User: The target is a response regulatory domain-containing protein from Chloroflexota.

Target sequence: MMTKTVQALIIDDDAYNVYVMERFLDKENISYVTIGDTSNLEDELDRCEQIDLVLLDLEMPHKDGYEVIDILKERYGDSVPIVACTVHTAEINRARKIGFSGFIAKPLDMDRFSDQISRILSGEEIWEAR

Starting nanobody, numbered sequentially like the target: QVQLVESGGGLVQAGGSLRLSCAASGRLTSDYVMGWFRQAPGKERDIVAAINRKNGRTYYADSVKGRFTISRDNAKNTVYLQMNSLKPEDTAVYYCNAYRYDRSSGEYEYSWGQGTQVTVSS

Predicted structure:
Amino acid sequence: MMTKTVQALIIDDDAYNVYVMERFLDKENISYVTIGDTSNLEDELDRCEQIDLVLLDLEMPHKDGYEVIDILKERYGDSVPIVACTVHTAEINRARKIGFSGFIAKPLDMDRFSDQISRILSGEEIWEAR
Amino acid sequence: QVQLVESGGGLVQAGGSLRLSCAASGRLTSDYVMGWFRQAPGKERDIVAAINRKNGRTYYADSVKGRFTISRDNAKNTVYLQMNSLKPEDTAVYYCNAYRYDRSSGEYEYSWGQGTQVTVSS
Repeated sequence: MMTKTVQALIIDDDAYNVYVMERFLDKENISYVTIGDTSNLEDELDRCEQIDLVLLDLEMPHKDGYEVIDILKERYGDSVPIVACTVHTAEINRARKIGFSGFIAKPLDMDRFSDQISRILSGEEIWEAR
Repeated sequence: QVQLVESGGGLVQAGGSLRLSCAASGRLTSDYVMGWFRQAPGKERDIVAAINRKNGRTYYADSVKGRFTISRDNAKNTVYLQMNSLKPEDTAVYYCNAYRYDRSSGEYEYSWGQGTQVTVSS
């Protein structure tokens, strides 16, 4: 039996952030794949099949989120929302200008996360610094 | 690999307290996240609390905020879960876990303990 499951791509090099994000996604019955090192990003993306949204941290040691966004937009176009998830909330205006589909502040809030993700998956952009 | 040994579980009356310990051994790095999950009969394993070993940042499930406190002793590679104001619904097997990103392989790894039973009676 084949069923469609929403699958998120988490791009974040911080084990704590990924650990917490996985707990939030588990509660939403959203599956996920993770990329913690962007040095081989394109090869890692080639191995990803169904990606319905991207959750991307802006600060990473090899390529930062702003470099990664160009690669993601080239691969996924406009059909997959690419959402910045970061502690650097002052970056919200820059992320909007560069072409992210949304912005969620860390630490994530379980009470708000379900609504945020549901709205993103319905095509709404979320721009929340808190 | 990291090996985890939980201790401190047991039977306690509602309103009481317990302190769980989880000692980690094996190859350890500073970037391990350690945490506690619990599994009640007939339910899925669910997060209780986690602590970032590197900077001490903590996470708590809403159901335990204000009652449970996670802490660390990095010199002993141990985390603790102080559980106060216990309720019958806290009854579960409590599992310690460790989680890290392996930069050389690009993979995240979980390690789990065997669990310790906590039973809260009315």

Expert: All structures and binding outcomes here are computed from models of the complex, not measured.

User: Would the D31N, I51V design bind better or worse than the starting one?

Expert: Better, by prediction, so it becomes the parent. In CDR1, Asp31 only grazes the target's Ala15, whereas Asn31 hydrogen-bonds to the backbone of Asp13 and Ala15. A neutral amide plausibly suits this acidic stretch. Position 51 in CDR2 makes no lasting contact either way. Elsewhere, binder Asp62 no longer sits near the like-charged target Asp111, though binder Asn97 loses target Tyr19. Neither mutation can take sole credit.

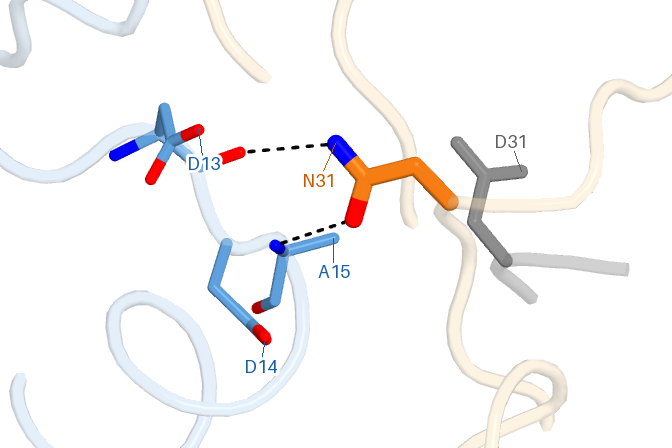
D31N beside target Asp13, Asp14 and Ala15, with the old side chain gray, the new one orange and target residues blue. The close-ups each come from a single predicted structure, whose polar contacts are dashed; the text goes by what most predictions agree on, which may be fewer bonds.

User: Quick check on V33F with Y59H: gain, loss or wash?

Expert: A large predicted loss. In the parent, Val33 nestles against the target's Ala15, Tyr16 and Tyr19, while CDR2's Tyr59 lies along Tyr16, Val20 and Arg23. The new design has no reliable placement. Phenylalanine may crowd the helix, or histidine may cover it less well.

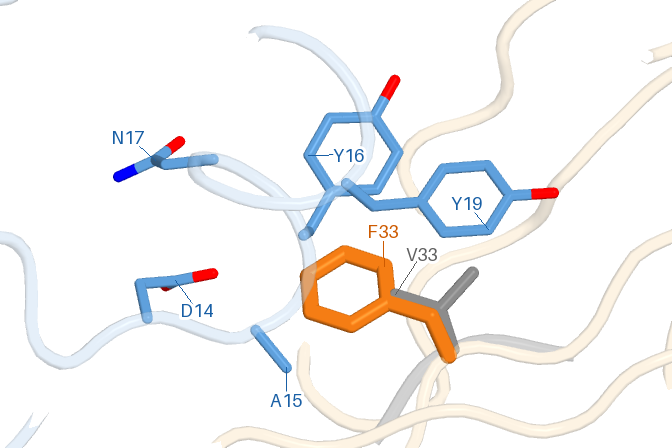
V33F overlaid on the parent's pose, near target Ala15, Tyr16 and Tyr19.

User: What are R57Y and Y99F likely to do to binding?

Expert: They are predicted to diminish it sharply, and no trustworthy complex emerges. The parent's Arg57 leans on target Tyr16. Its Tyr99, in CDR3, touches target Ala15, Val18, Tyr19 and Glu22, hydrogen-bonding to the last. Phenylalanine lacks the hydroxyl for that bond, though R57Y could equally be responsible.

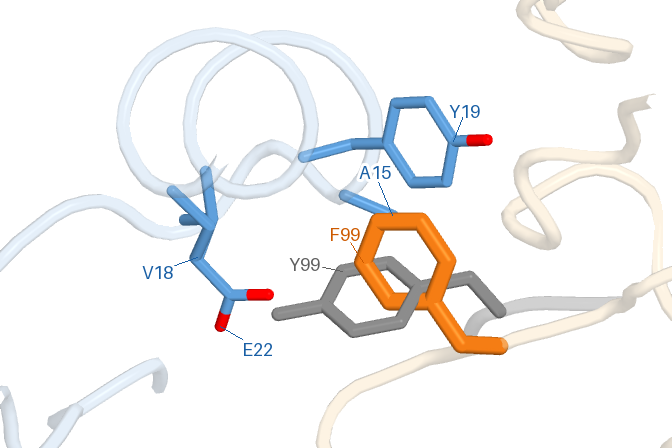
Y99F overlaid on the parent's pose, with target Ala15, Val18, Tyr19 and Glu22.

User: Do N52Y and R57Y together reduce affinity?

Expert: Yes, predicted affinity falls steeply. Binder Asn52 and Arg57 both meet target Tyr16 in the parent. With tyrosines there, the model cannot settle on a binding arrangement, perhaps because the added rings crowd Tyr16.

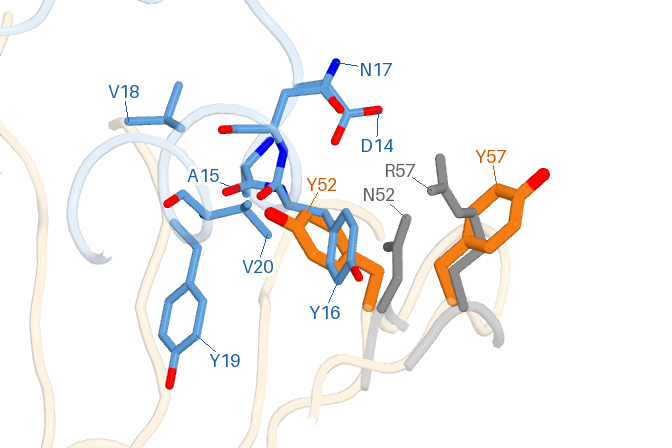
N52Y and R57Y overlaid on the parent's pose, around target Tyr16 and Asn17.

User: Good or bad for binding: R57Q with Y59R?

Expert: Very bad, the prediction says, with no dependable docking. Glutamine shortens and neutralizes the side chain resting on target Tyr16. Arginine at 59 removes the ring covering target Tyr16 and Val20 and could be repelled by target Arg23.

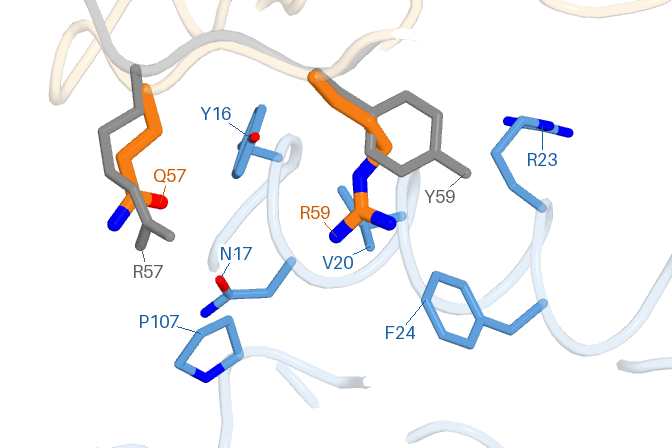
R57Q and Y59R overlaid on the parent's pose, near target Tyr16, Val20 and Arg23.

User: Would R57G with Y59P bind better or worse than the parent?

Expert: Far worse, as modelled, and its position is uncertain. Both mutations strip away side chains that cover target Tyr16. Proline could also distort the neighboring binder Thr58, whose backbone hydrogen-bonds to that tyrosine.

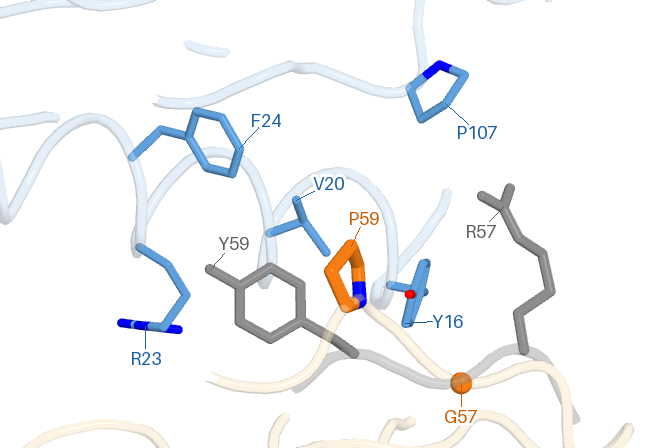
R57G and Y59P overlaid on the parent's pose, near target Tyr16, Val20 and Arg23.

User: Y59F plus Y110T: gain, loss or wash?

Expert: A heavy computed loss, without a credible complex. Phenylalanine keeps the ring of binder Tyr59 and drops only its hydroxyl. Threonine is a bigger change, probably too short to replace CDR3's Tyr110, which rests on target Tyr19 and hydrogen-bonds to Glu22 and Arg23. That makes Y110T the likelier cause, though it is not isolated.

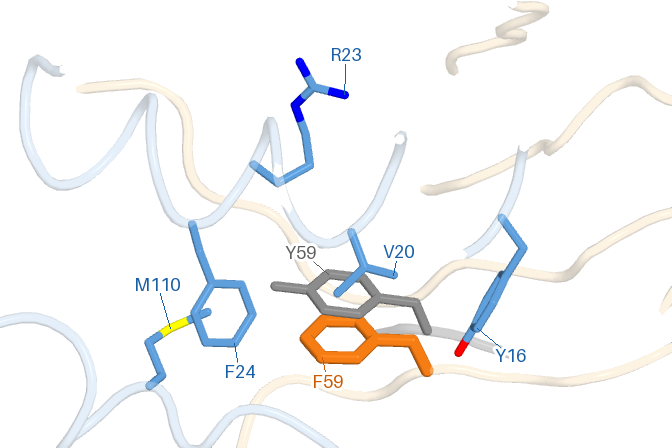
Y59F near target Tyr16, Val20, Arg23 and Phe24.

User: What's the likely effect of N52S with R100K?

Expert: They are predicted to enhance binding, and this design becomes the parent. Ser52 keeps the contact Asn52 makes with target Tyr16, and binder Arg57 gains a hydrogen bond to target Asn17. Neither arginine nor lysine at CDR3 position 100 holds onto the target. The smaller serine may give Arg57 room, but R100K could contribute indirectly.

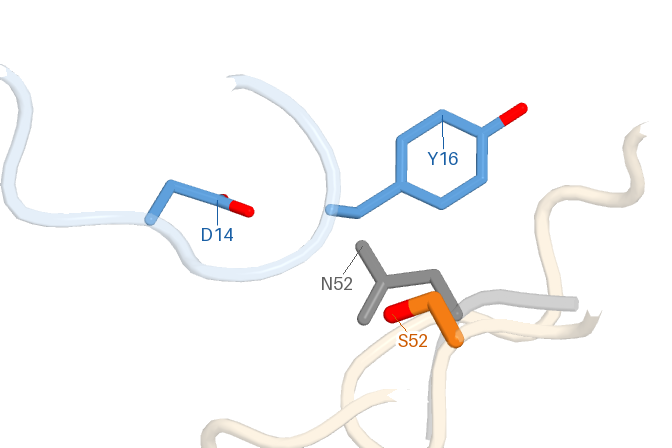
N52S beside target Asp14 and Tyr16.

User: Does S52F with Y99K lower affinity?

Expert: Yes, computed affinity drops greatly, and the nanobody docks differently. Phe52 leaves target Tyr16 for Ser122 and Gly123. Lys99 might in principle pair with target Glu22, yet it retains none of Tyr99's contacts and finds no stable partner.

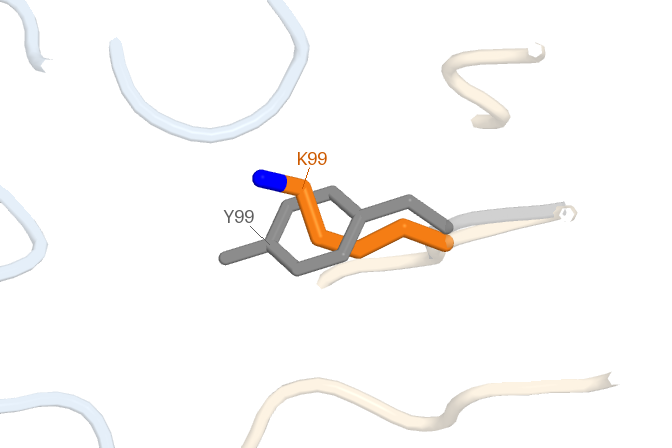
Y99K with the parent overlaid on the new pose, where no target residue is near enough to draw.

User: Are Y99N and Y101F good or bad for binding?

Expert: Very bad, by prediction, and the placement is unreliable. Asn99 probably cannot span target Ala15 to Glu22 as tyrosine does. Phe101 looks milder, keeping the ring that the parent sets against the target's Gly36 and Asp37 loop, but the two effects cannot be separated.

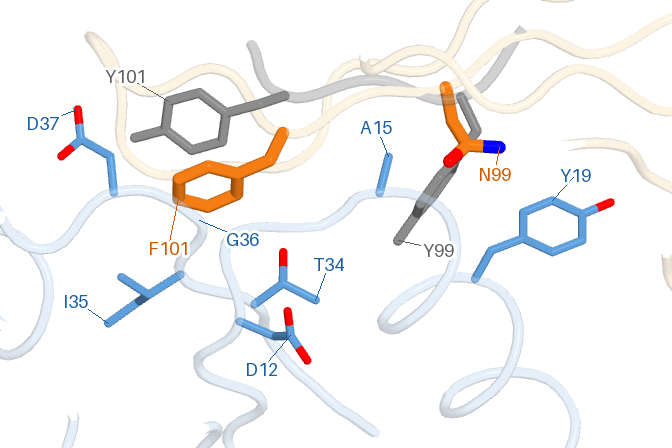
Y99N and Y101F overlaid on the parent's pose, near target Ala15, Tyr19, Gly36 and Asp37.

User: Would N31R with Y99D bind better or worse?

Expert: Much worse is the forecast, with no convincing fit. Arginine may be too long to reproduce Asn31's bonds to the target backbone at Asp13 and Ala15. Asp99 gives up the aromatic ring and would bring negative charge toward target Glu22.

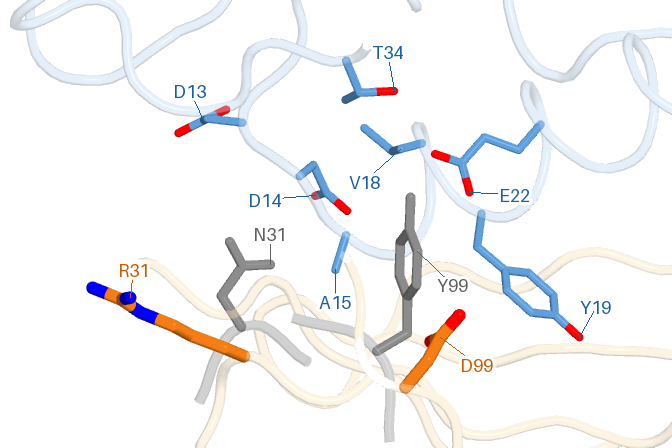
N31R and Y99D near target Asp13, Ala15, Tyr19 and Glu22.

User: And A50V: gain, loss or wash?

Expert: A large modelled loss. Ala50 in CDR2 touches target Tyr19, and valine reaches Tyr16 as well. However, binder Tyr59 loses target Arg23, and binder Tyr99 no longer fits snugly against target Ala15 and Glu22. This lone mutation suggests that even a little extra bulk here wedges the surfaces apart.

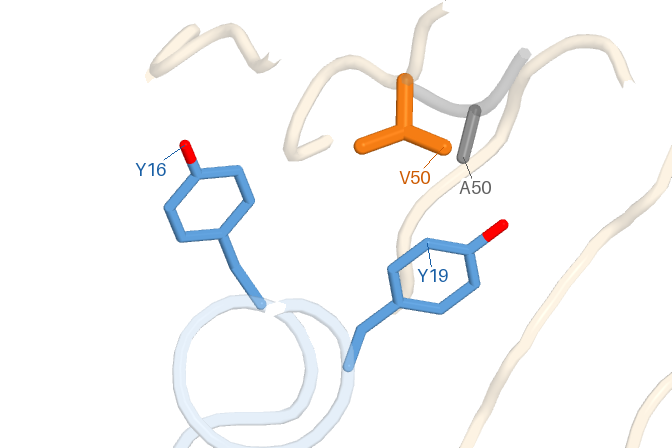
A50V beside target Tyr16 and Tyr19.

User: What are S52F and Y101H likely to do?

Expert: They are expected to weaken binding greatly, and no arrangement is well supported. Histidine puts a smaller polar ring where Tyr101 meets target Gly36 and Asp37. Phenylalanine replaces the small serine beside target Tyr16. Each design with a ring at 52 so far fares poorly, suggesting limited room, although each carries another mutation.

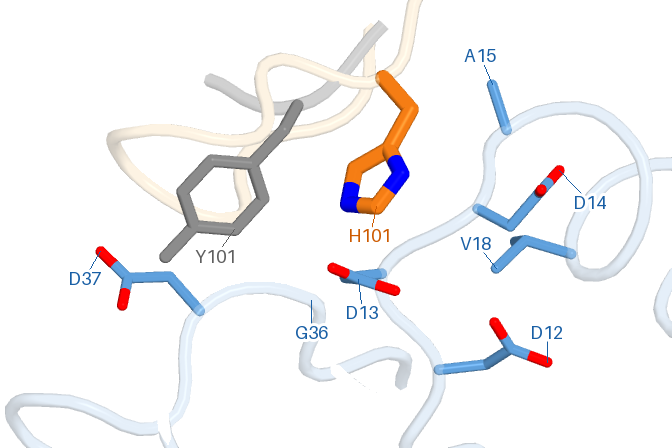
Y101H near target Asp12, Gly36 and Asp37.

User: Does N31W with G106L reduce affinity?

Expert: Yes, expected affinity is far lower. Trp31 loses Asn31's bonds to the target backbone. In CDR3, Gly106 only brushes target Thr34, Ile35, Glu44 and Arg47, while Leu106 presses on Glu44. Binder Lys54 loses its salt bridge to target Asp14, and binder Tyr59 and Tyr99 slip off Arg23 and Val18, respectively. New contacts, such as binder Asn97 with target Tyr19, apparently do not compensate.

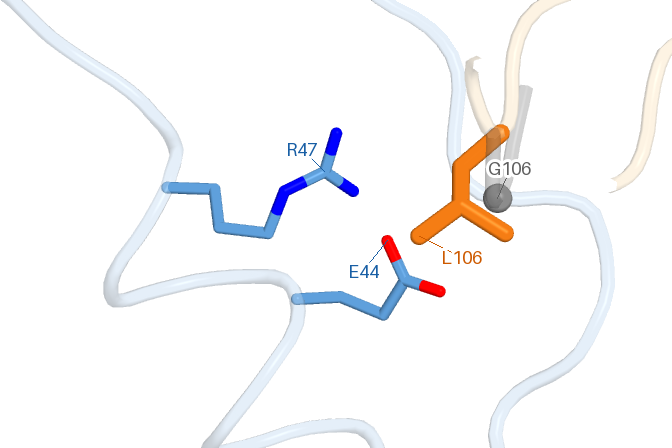
G106L near target Glu44 and Arg47.

User: Good or bad for binding: Y101I?

Expert: Good, according to the prediction, and it is kept. Ile101 touches target Gly36 and Asp37 just as tyrosine does, and binder Gly106 gains a backbone-to-backbone hydrogen bond with Gly36. The compact, branched side chain may let CDR3 settle closer to that loop.

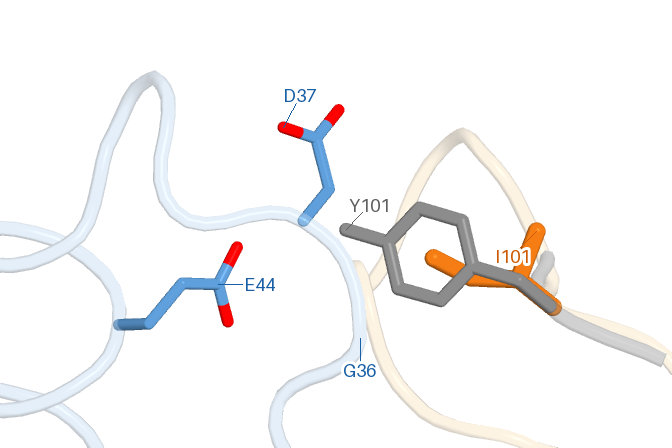
Y101I near target Gly36, Asp37 and Glu44.

User: Which design is best overall?

Expert: That last one, carrying D31N, I51V, N52S, R100K and Y101I. It is predicted to bind far better than the start, with a confidently modelled interface.

Final sequence: QVQLVESGGGLVQAGGSLRLSCAASGRLTSNYVMGWFRQAPGKERDIVAAVSRKNGRTYYADSVKGRFTISRDNAKNTVYLQMNSLKPEDTAVYYCNAYKIDRSSGEYEYSWGQGTQVTVSS

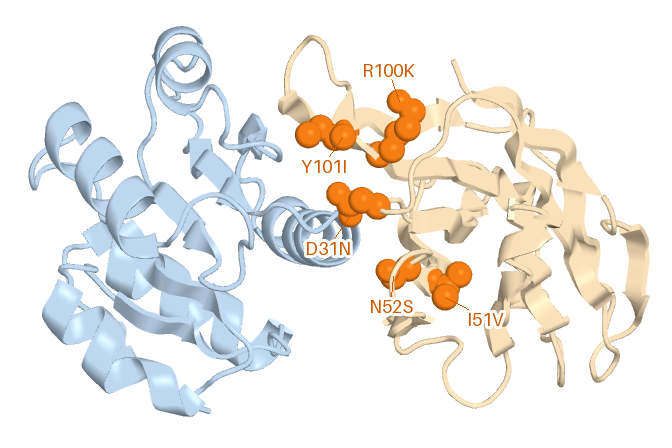
The final complex, with the target pale blue, the binder pale orange and the changed side chains as orange spheres.

User: What does this target want from a binder?

Expert: The predictions favor close coverage of the target helix from Ala15 to Arg23, especially Tyr16 and Tyr19. Binder Val33 and framework Ile47 supply aliphatic contacts, Ala50 and Ser52 stay small, Arg57 reaches target Asn17, and Tyr59 lies along the helix. Binder Tyr99 and Tyr110 combine rings against Tyr19 with hydrogen bonds to Glu22.

Around the helix, the models favor bonds to the target backbone: from neutral Asn31 to Asp13 and Ala15, from Tyr108 to the Asp12 to Asp14 stretch, and from Gly106 to Gly36, with isoleucine nearby at binder position 101.

The clearest thing to avoid is extra bulk at binder position 50. Large residues at 31, 33, 52 or 106, and replacements for Arg57, Tyr59, Tyr99 or Tyr110, are also disfavored, though that evidence comes only from paired mutations.